Substitutions in a minibinder against a MaoC family dehydratase

A phenylalanine on one of the target's strands marks this site, with glutamates along the same strand and a proline and a leucine nearby. The target is a MaoC family dehydratase from the Terrabacteria group, and the binder is an 89-residue minibinder. All structures and binding outcomes here are computed, and none is measured.

Target sequence: MADEPMVTPEARAMIGMETRRDVGVVYRKEAQRWAAAVGDVNPRYFDEDAAREQGFRDTPIPPLFVSQVMQGVTIRDNLRPDGIPARGSGDIPLNNANRRLAGGEEYEFLAPIYPGDTLTAVSRIANIEEKTGRSGRFVVITRETTYTNQDGVVVVRGRLSTIAN

Starting binder: MLPPYKIKKEFTVLSTEDGVDDDGRRYRRLRVHVRITVTDADGNVYVRDEEVDVIPYLDENGNELGASATVIDFVADLVVVAIVSVYSR

Computed backbone of the complex, before any changes:
Amino acid sequence: MADEPMVTPEARAMIGMETRRDVGVVYRKEAQRWAAAVGDVNPRYFDEDAAREQGFRDTPIPPLFVSQVMQGVTIRDNLRPDGIPARGSGDIPLNNANRRLAGGEEYEFLAPIYPGDTLTAVSRIANIEEKTGRSGRFVVITRETTYTNQDGVVVVRGRLSTIAN
Amino acid sequence: MLPPYKIKKEFTVLSTEDGVDDDGRRYRRLRVHVRITVTDADGNVYVRDEEVDVIPYLDENGNELGASATVIDFVADLVVVAIVSVYSR
Repeated sequence: MADEPMVTPEARAMIGMETRRDVGVVYRKEAQRWAAAVGDVNPRYFDEDAAREQGFRDTPIPPLFVSQVMQGVTIRDNLRPDGIPARGSGDIPLNNANRRLAGGEEYEFLAPIYPGDTLTAVSRIANIEEKTGRSGRFVVITRETTYTNQDGVVVVRGRLSTIAN
Repeated sequence: MLPPYKIKKEFTVLSTEDGVDDDGRRYRRLRVHVRITVTDADGNVYVRDEEVDVIPYLDENGNELGASATVIDFVADLVVVAIVSVYSR
């Protein structure tokens, strides 16, 4: 068929699949080193008194530290030879859509994260949808991840979009 | 910046240009628009736009090699840092 749907029945059946991982303990010095490395010098990350003046009970974790550093990646099996993380969406069987590109990222930060917190992540394939753009048909794969601390508090929700064409 | 807040990263490839370097290696020059939107707890919205050129080499099948996505994401993270650190306090 000339215009076979790009989203296969097998791919559609993957919508809703969850993966749980233990992200691990948040370590103060790792978070502080990362903040320094990316040039975030706000005293809230380094000085407890400064953090309290800004409304935190302790030096908080910088935004995106969890997603960029503590993502729970299995190094060898989850990285391409070029150093780009293997896309979890790469295993989704699609017709005529072999290339994978970043589509966008969205995060809701719902509660502060502090050193000593232990985080767990649950990821779900939220949607797989064929669309038509200026350059032809493509698929948007949307994955949602919820990060929860040791007290059951949701601290971050993320949505990641991958483009397949 | 005190929760709750939102951070959105949007990437748009504005143009591509394939070429060959002096050593005969194929490459692709990408011009990428990076838009970062931060919405704080009071509903204030901060938007920053940047453009970055990344020039990955191509393999024999025309696929991009290297860390162009990583470079783009790193630029986006620097913009996030600027917004969260400067405009929130």

The phenylalanine is F109. In the starting model, the binder's first strand pairs with the target strand through backbone hydrogen bonds to E105, Y107 and F109. The binder's fifth strand lies across the target's V38, D40, P63 and L64. The starting design is the first running best.

Trial 1. The substitutions are P3K/D77S. The binder's P3, in the N-terminal loop, rests against the target's L110, A111 and P112, while D77, in a later loop, touches L64 and Q68. Predicted affinity for this variant goes down sharply. The pose shifts, K3 only grazes F109, and S77 hydrogen-bonds to Q68. A flexible, charged lysine probably replaces proline poorly on this nonpolar patch, though D77S may share the blame.

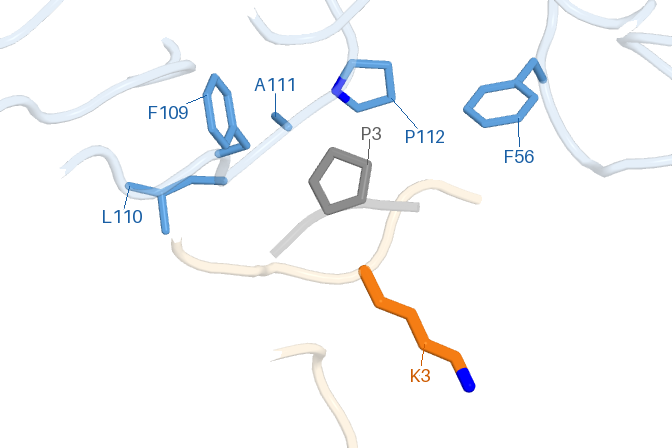
P3K beside the target's F109, L110, A111 and P112, with the old side chain gray, the new one orange and target residues blue. In every panel, a dashed line is a polar contact in that particular model; the text goes by what most predictions agree on, which may be fewer bonds.

Trial 2. In P4A/V81I, the binder's P4 has only faint contact with F109 and L110, and V81, on the fifth strand, lies against V38 and D40. With this pair, the modelled association seems to deteriorate greatly. A4 settles on L110 and I81 reaches W34, V38 and L64, but P3 leaves its patch. The second proline may hold the loop in the shape that seats the first, although the pair does not isolate it.

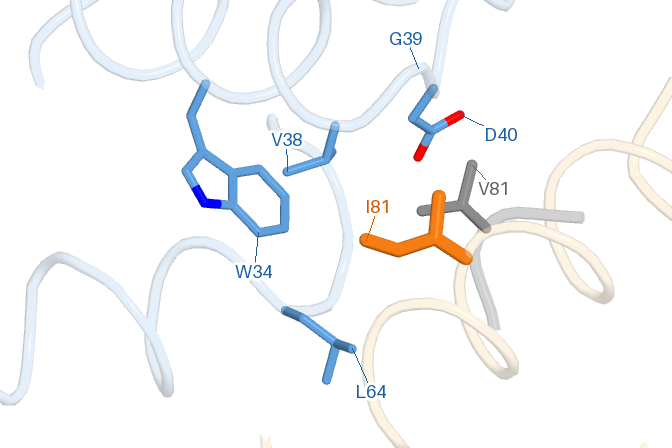
V81I with the target's W34, V38, D40 and L64.

Trial 3. Next comes M1Q/Y5M. The binder's M1 brushes R44 and F56. Y5, on the first strand, covers P63 and F109 and bonds to the F109 backbone. For this variant, the computed affinity declines. Q1 finds no lasting partner. M5 keeps the tyrosine's contacts, yet P3 loses L110 and A111. A flat ring at position 5 may position the preceding loop better than a flexible chain does.

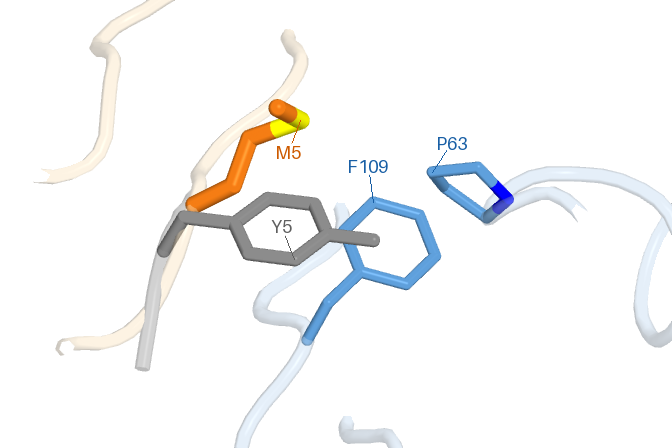
Y5M with the target's P63 and F109.

Trial 4. E60D/S85T changes a binder loop glutamate with no stable target contact and a fifth-strand serine that hydrogen-bonds to D40 and, through backbone, to N42. Predicted affinity stays about the same. D60 remains free, and T85 leans against D40 without the serine's bonds, which therefore look dispensable.

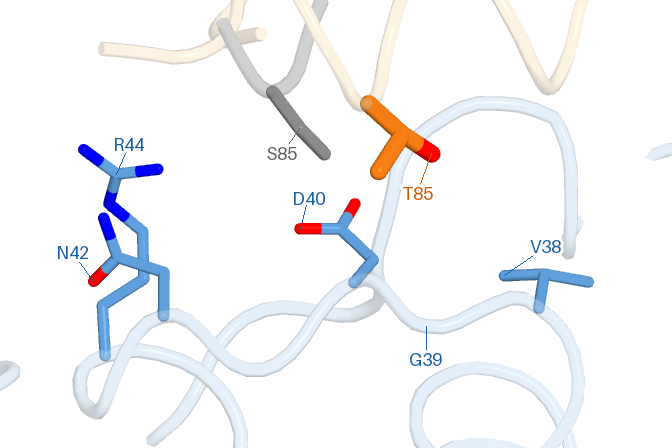
S85T with the target's D40, N42 and R44.

Trial 5. The pair is L2Y/K8Y. The binder's L2 sits on the target loop at G55 and F56, and K8 lies along E106. The association seems to deteriorate markedly in the model. Y2 spreads over R44, Y45, F56, P60, P63 and P112 and bonds to the I61 and I113 backbones, while Y8 still touches E106. These added contacts do not explain the decline. P3 does lose P112, so the larger ring may crowd it.

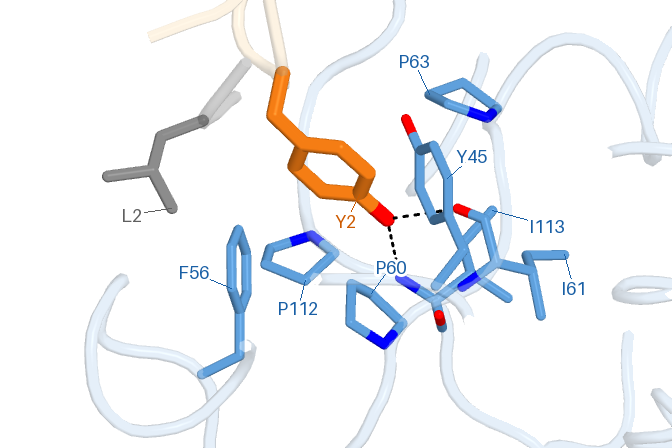
L2Y among the target's Y45, F56, P60, I61, P63, P112 and I113.

Trial 6. In K9M/S85T, the binder's first-strand K9 has both a backbone bond and a salt bridge to E105, and S85 bonds to D40 and N42. The computed affinity holds roughly steady. In a shifted pose, M9 keeps the backbone bond and touches E105 and Y107, the binder's F11 gains a backbone bond to G103, and T85 has no stable partner. Nonpolar contact and longer strand pairing may offset the lost polar interactions.

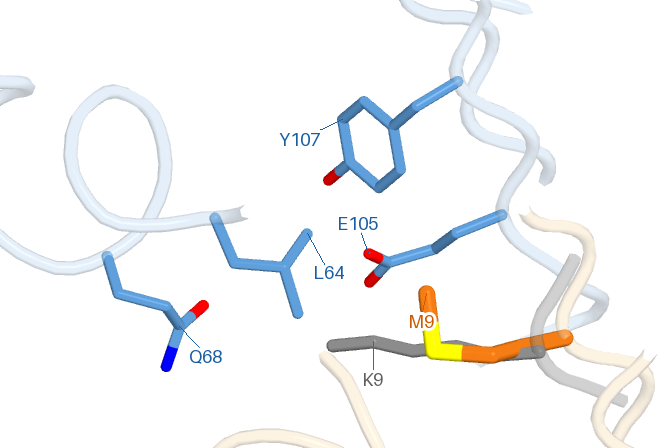
K9M with the target's L64, Q68, E105 and Y107.

Trial 7. L2I/L65A alters the binder leucine on G55 and F56 and a loop leucine that only skims D82. Predicted affinity is essentially unchanged. I2 keeps F56, A65 still skims D82, and the binder's G66 gains a backbone bond to D82. An aliphatic side chain of leucine's size appears sufficient at position 2.

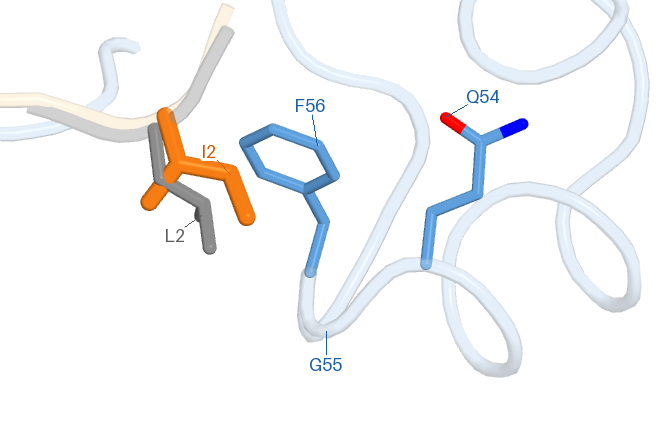
L2I with the target's Q54, G55 and F56.

Trial 8. Y5F/K9R changes the binder's ring over P63 and F109 and its salt-bridge partner for E105. With these substitutions, the modelled association seems to hold. F5 and R9 reproduce the contacts of the residues they replace, so the tyrosine hydroxyl seems unnecessary. The hydrogen bond from the binder's D73 to Q68 disappears at no evident cost.

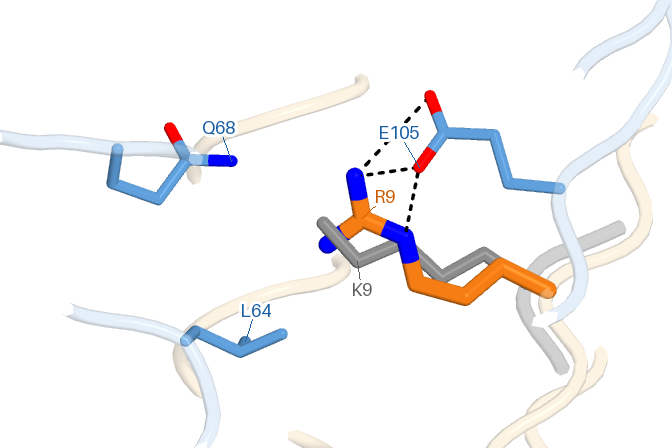
K9R with the target's L64, Q68 and E105.

Trial 9. In P3E/K9L, the binder's proline rests on L110, A111 and P112, and its lysine pairs with E105. For this variant, the computed affinity declines. The pose shifts, E3 only brushes F109, and L9 retains the E105 backbone bond without the salt bridge. Since methionine is tolerated at position 9, losing the proline is the likelier cause, and neither charge seems to suit its patch.

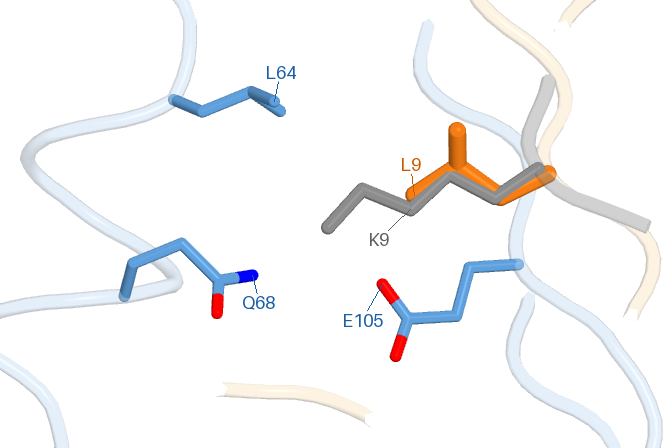
K9L with the target's L64, Q68 and E105.

Trial 10. The substitutions are Y5M/A67V. The binder's Y5 covers P63 and F109, and A67, on the fourth strand, lightly touches D82. Predicted affinity goes down. V67 merely grazes D82 and G83. M5 again keeps the local contacts while P3 loses L110 and A111. The same pattern with a different accompanying substitution points toward the missing ring.

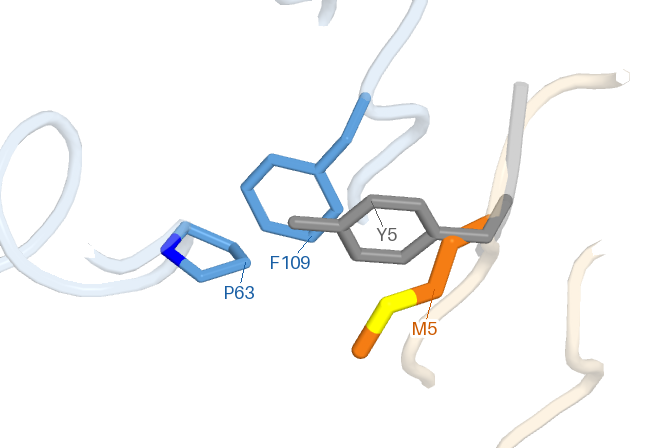
Y5M with the target's P63 and F109.

Trial 11. Y5F/L78V changes the same binder tyrosine and a fifth-strand leucine lying against V38. The modelled association seems to hold. F5 preserves the P63 and F109 contacts, while the shorter V78 makes no lasting contact. An aromatic ring again appears enough at position 5, and the leucine's contact with V38 seems to matter little.

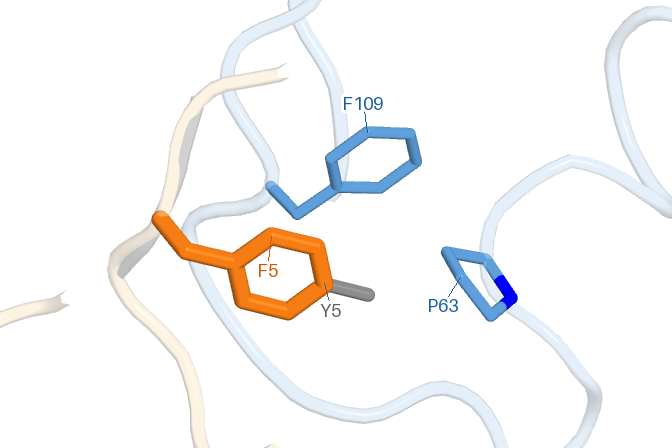
Y5F with the target's P63 and F109.

Trial 12. In K9M/I83T, the binder's K9 pairs with E105, and I83, on the fifth strand, has no stable target contact. The computed affinity improves, and this variant becomes the running best. The pose shifts, bringing T83 against L64 and M9 against Y107. The binder's F11 bonds to the G103 backbone, I72 meets A102, and D73 forms a salt bridge with R87. K9M is neutral alongside S85T, so the smaller, more polar T83 may help the fifth strand reseat, perhaps only together with M9.

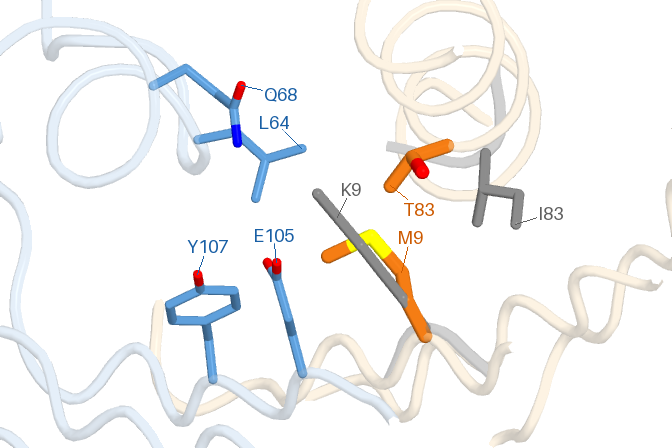
K9M and I83T with the target's L64, Q68, E105 and Y107.

Trial 13. L2F/T83N is made on this running best, where the binder's L2 touches G55 and F56 and T83 touches L64. Predicted affinity goes down steeply. In a shifted pose, F2 takes over L110, A111 and P112, and P3 loses them. N83 bonds to D40 and touches P63. As with tyrosine, a ring at position 2 may compete with the proline, though N83 could also contribute.

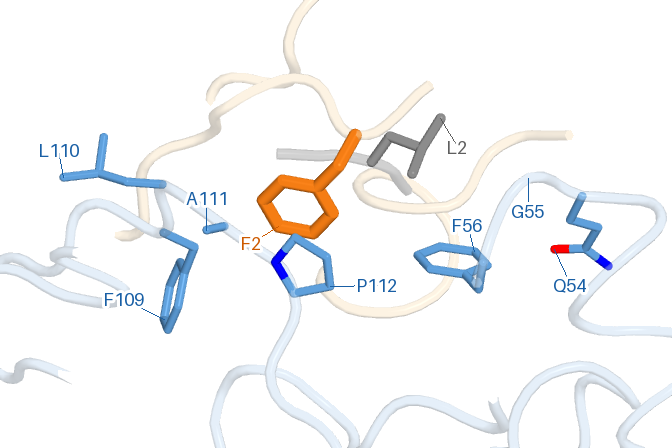
L2F with the target's F56, L110, A111 and P112.

Trial 14. K6Y/I7W changes neighbours on the binder's first strand. K6 forms a salt bridge with E108, and I7 touches P63 and F109 while bonding to the Y107 backbone. The modelled association seems to improve greatly, making this the running best. Y6 lies along E106, Y107 and E108 and hydrogen-bonds to E106. W7 keeps the backbone bond and spans P63, L64, Y107 and F109. The pose shifts, and the binder's D77 now bonds to R44. Broader coverage of the target strand may help, but neither ring can be credited alone.

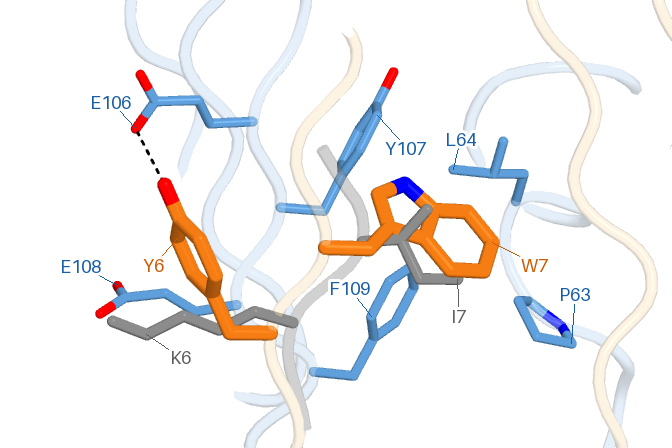
K6Y and I7W with the target's P63, L64, E106, Y107, E108 and F109.

Trial 15. In E10Q/D77E, the binder's first-strand E10 only grazes G103, while D77 holds R44 through a salt bridge and a backbone hydrogen bond. The computed affinity declines sharply. The binder adopts a different pose, with Q10 against E106 and E77 without a stable partner. The longer acid may fit poorly beside R44, but so large a rearrangement obscures the cause.

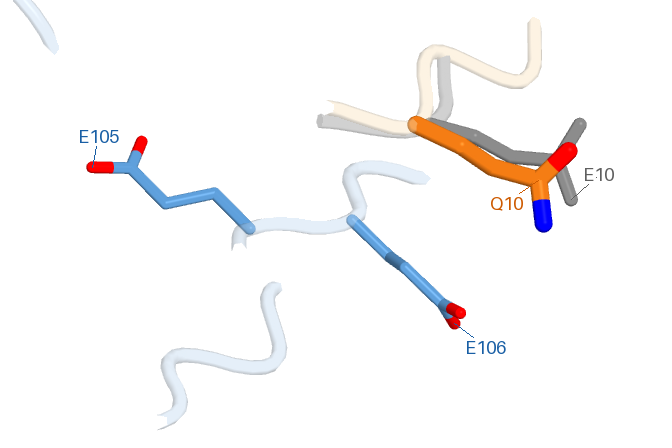
E10Q with the target's E105 and E106, the old binder laid onto the new pose.

Trial 16. The pair is Y5V/V81A. The binder's Y5 lies against F109 and bonds to its backbone, and V81 now sits on W34 and V38. Predicted affinity goes down a long way. The pose is again different: V5 scarcely reaches F109, and A81 has no lasting contact. Shrinking both side chains probably removes nonpolar support from both strands at once.

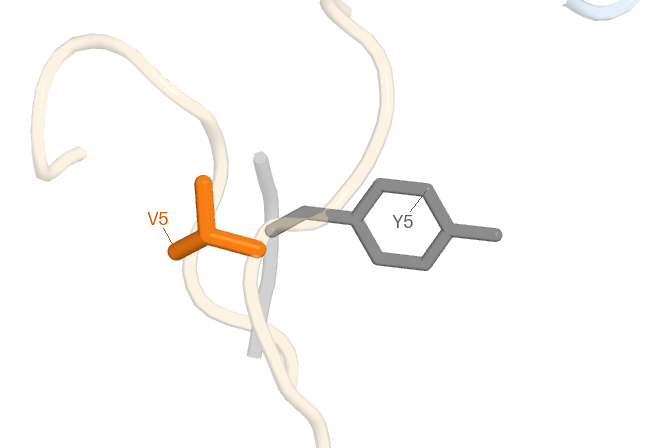
Y5V with the old binder laid onto the new pose, where no target residue is close enough to be drawn.

Trial 17. In W7I/S85T, the binder's W7 spans P63, L64, Y107 and F109, and S85 now pairs with the A102 backbone. The modelled association seems to improve, and this variant becomes the running best. I7 keeps F109 and the Y107 backbone bond, and T85 keeps the A102 bond. Y5 regains P63 and M9 reaches L64 and Y107, although Y6 loses E106. Isoleucine may leave its neighbours more room, and threonine generally suits strands, but their effects are not separated. The gain from trial 14 evidently does not require keeping the tryptophan.

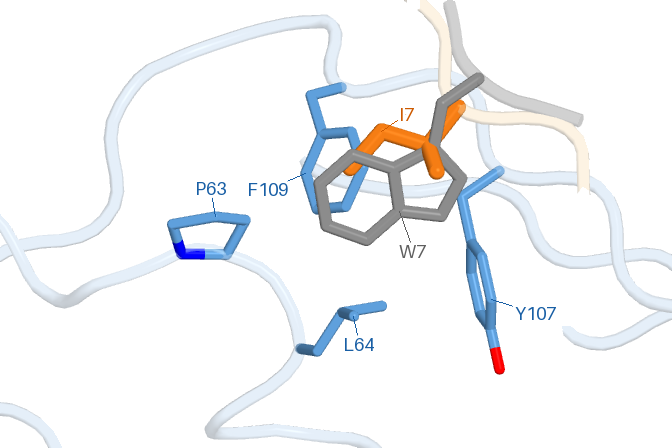
W7I with the target's P63, L64, Y107 and F109.

The overall best is the trial 17 design, carrying K6Y/K9M/I83T/S85T. It is predicted to bind far better than the start, and its interface is modelled with confidence.

Final binder: MLPPYYIKMEFTVLSTEDGVDDDGRRYRRLRVHVRITVTDADGNVYVRDEEVDVIPYLDENGNELGASATVIDFVADLVVVATVTVYSR

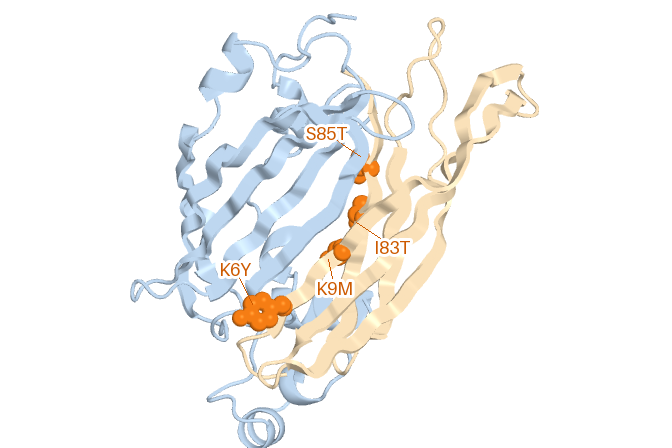
The whole final complex, with the target pale blue, the binder pale orange and side chains that differ from the start shown as orange spheres.

The predictions favor a binder that pairs along the target's strand, with binder positions 5, 7, 9 and 11 bonded to the backbones of F109, Y107, E105 and G103. They favor an aromatic ring at 5 over P63 and F109, isoleucine at 7, and a loop with leucine or isoleucine at 2 and prolines at 3 and 4, seating P3 on L110, A111 and P112. Tyrosine at 6 and methionine at 9 replace lysines in the best design, so salt bridges to this acidic strand appear optional.

On the binder's other side, the favored model has D77 paired with R44, valines at 79 and 81 against V38, and positions 85 to 89 running along the target's N98 to A102. Threonines at 83 and 85 arrive in favorable pairs, though T83 has no stable contact in the final model.

The predictions disfavor rings at position 2, charges at 3, methionine or valine at 5, and replacement of D77 or V81, with the caution that each is tested only alongside another substitution. Extra contacts are not enough in themselves: every variant noted as pulling P3 off its patch is predicted to bind more weakly.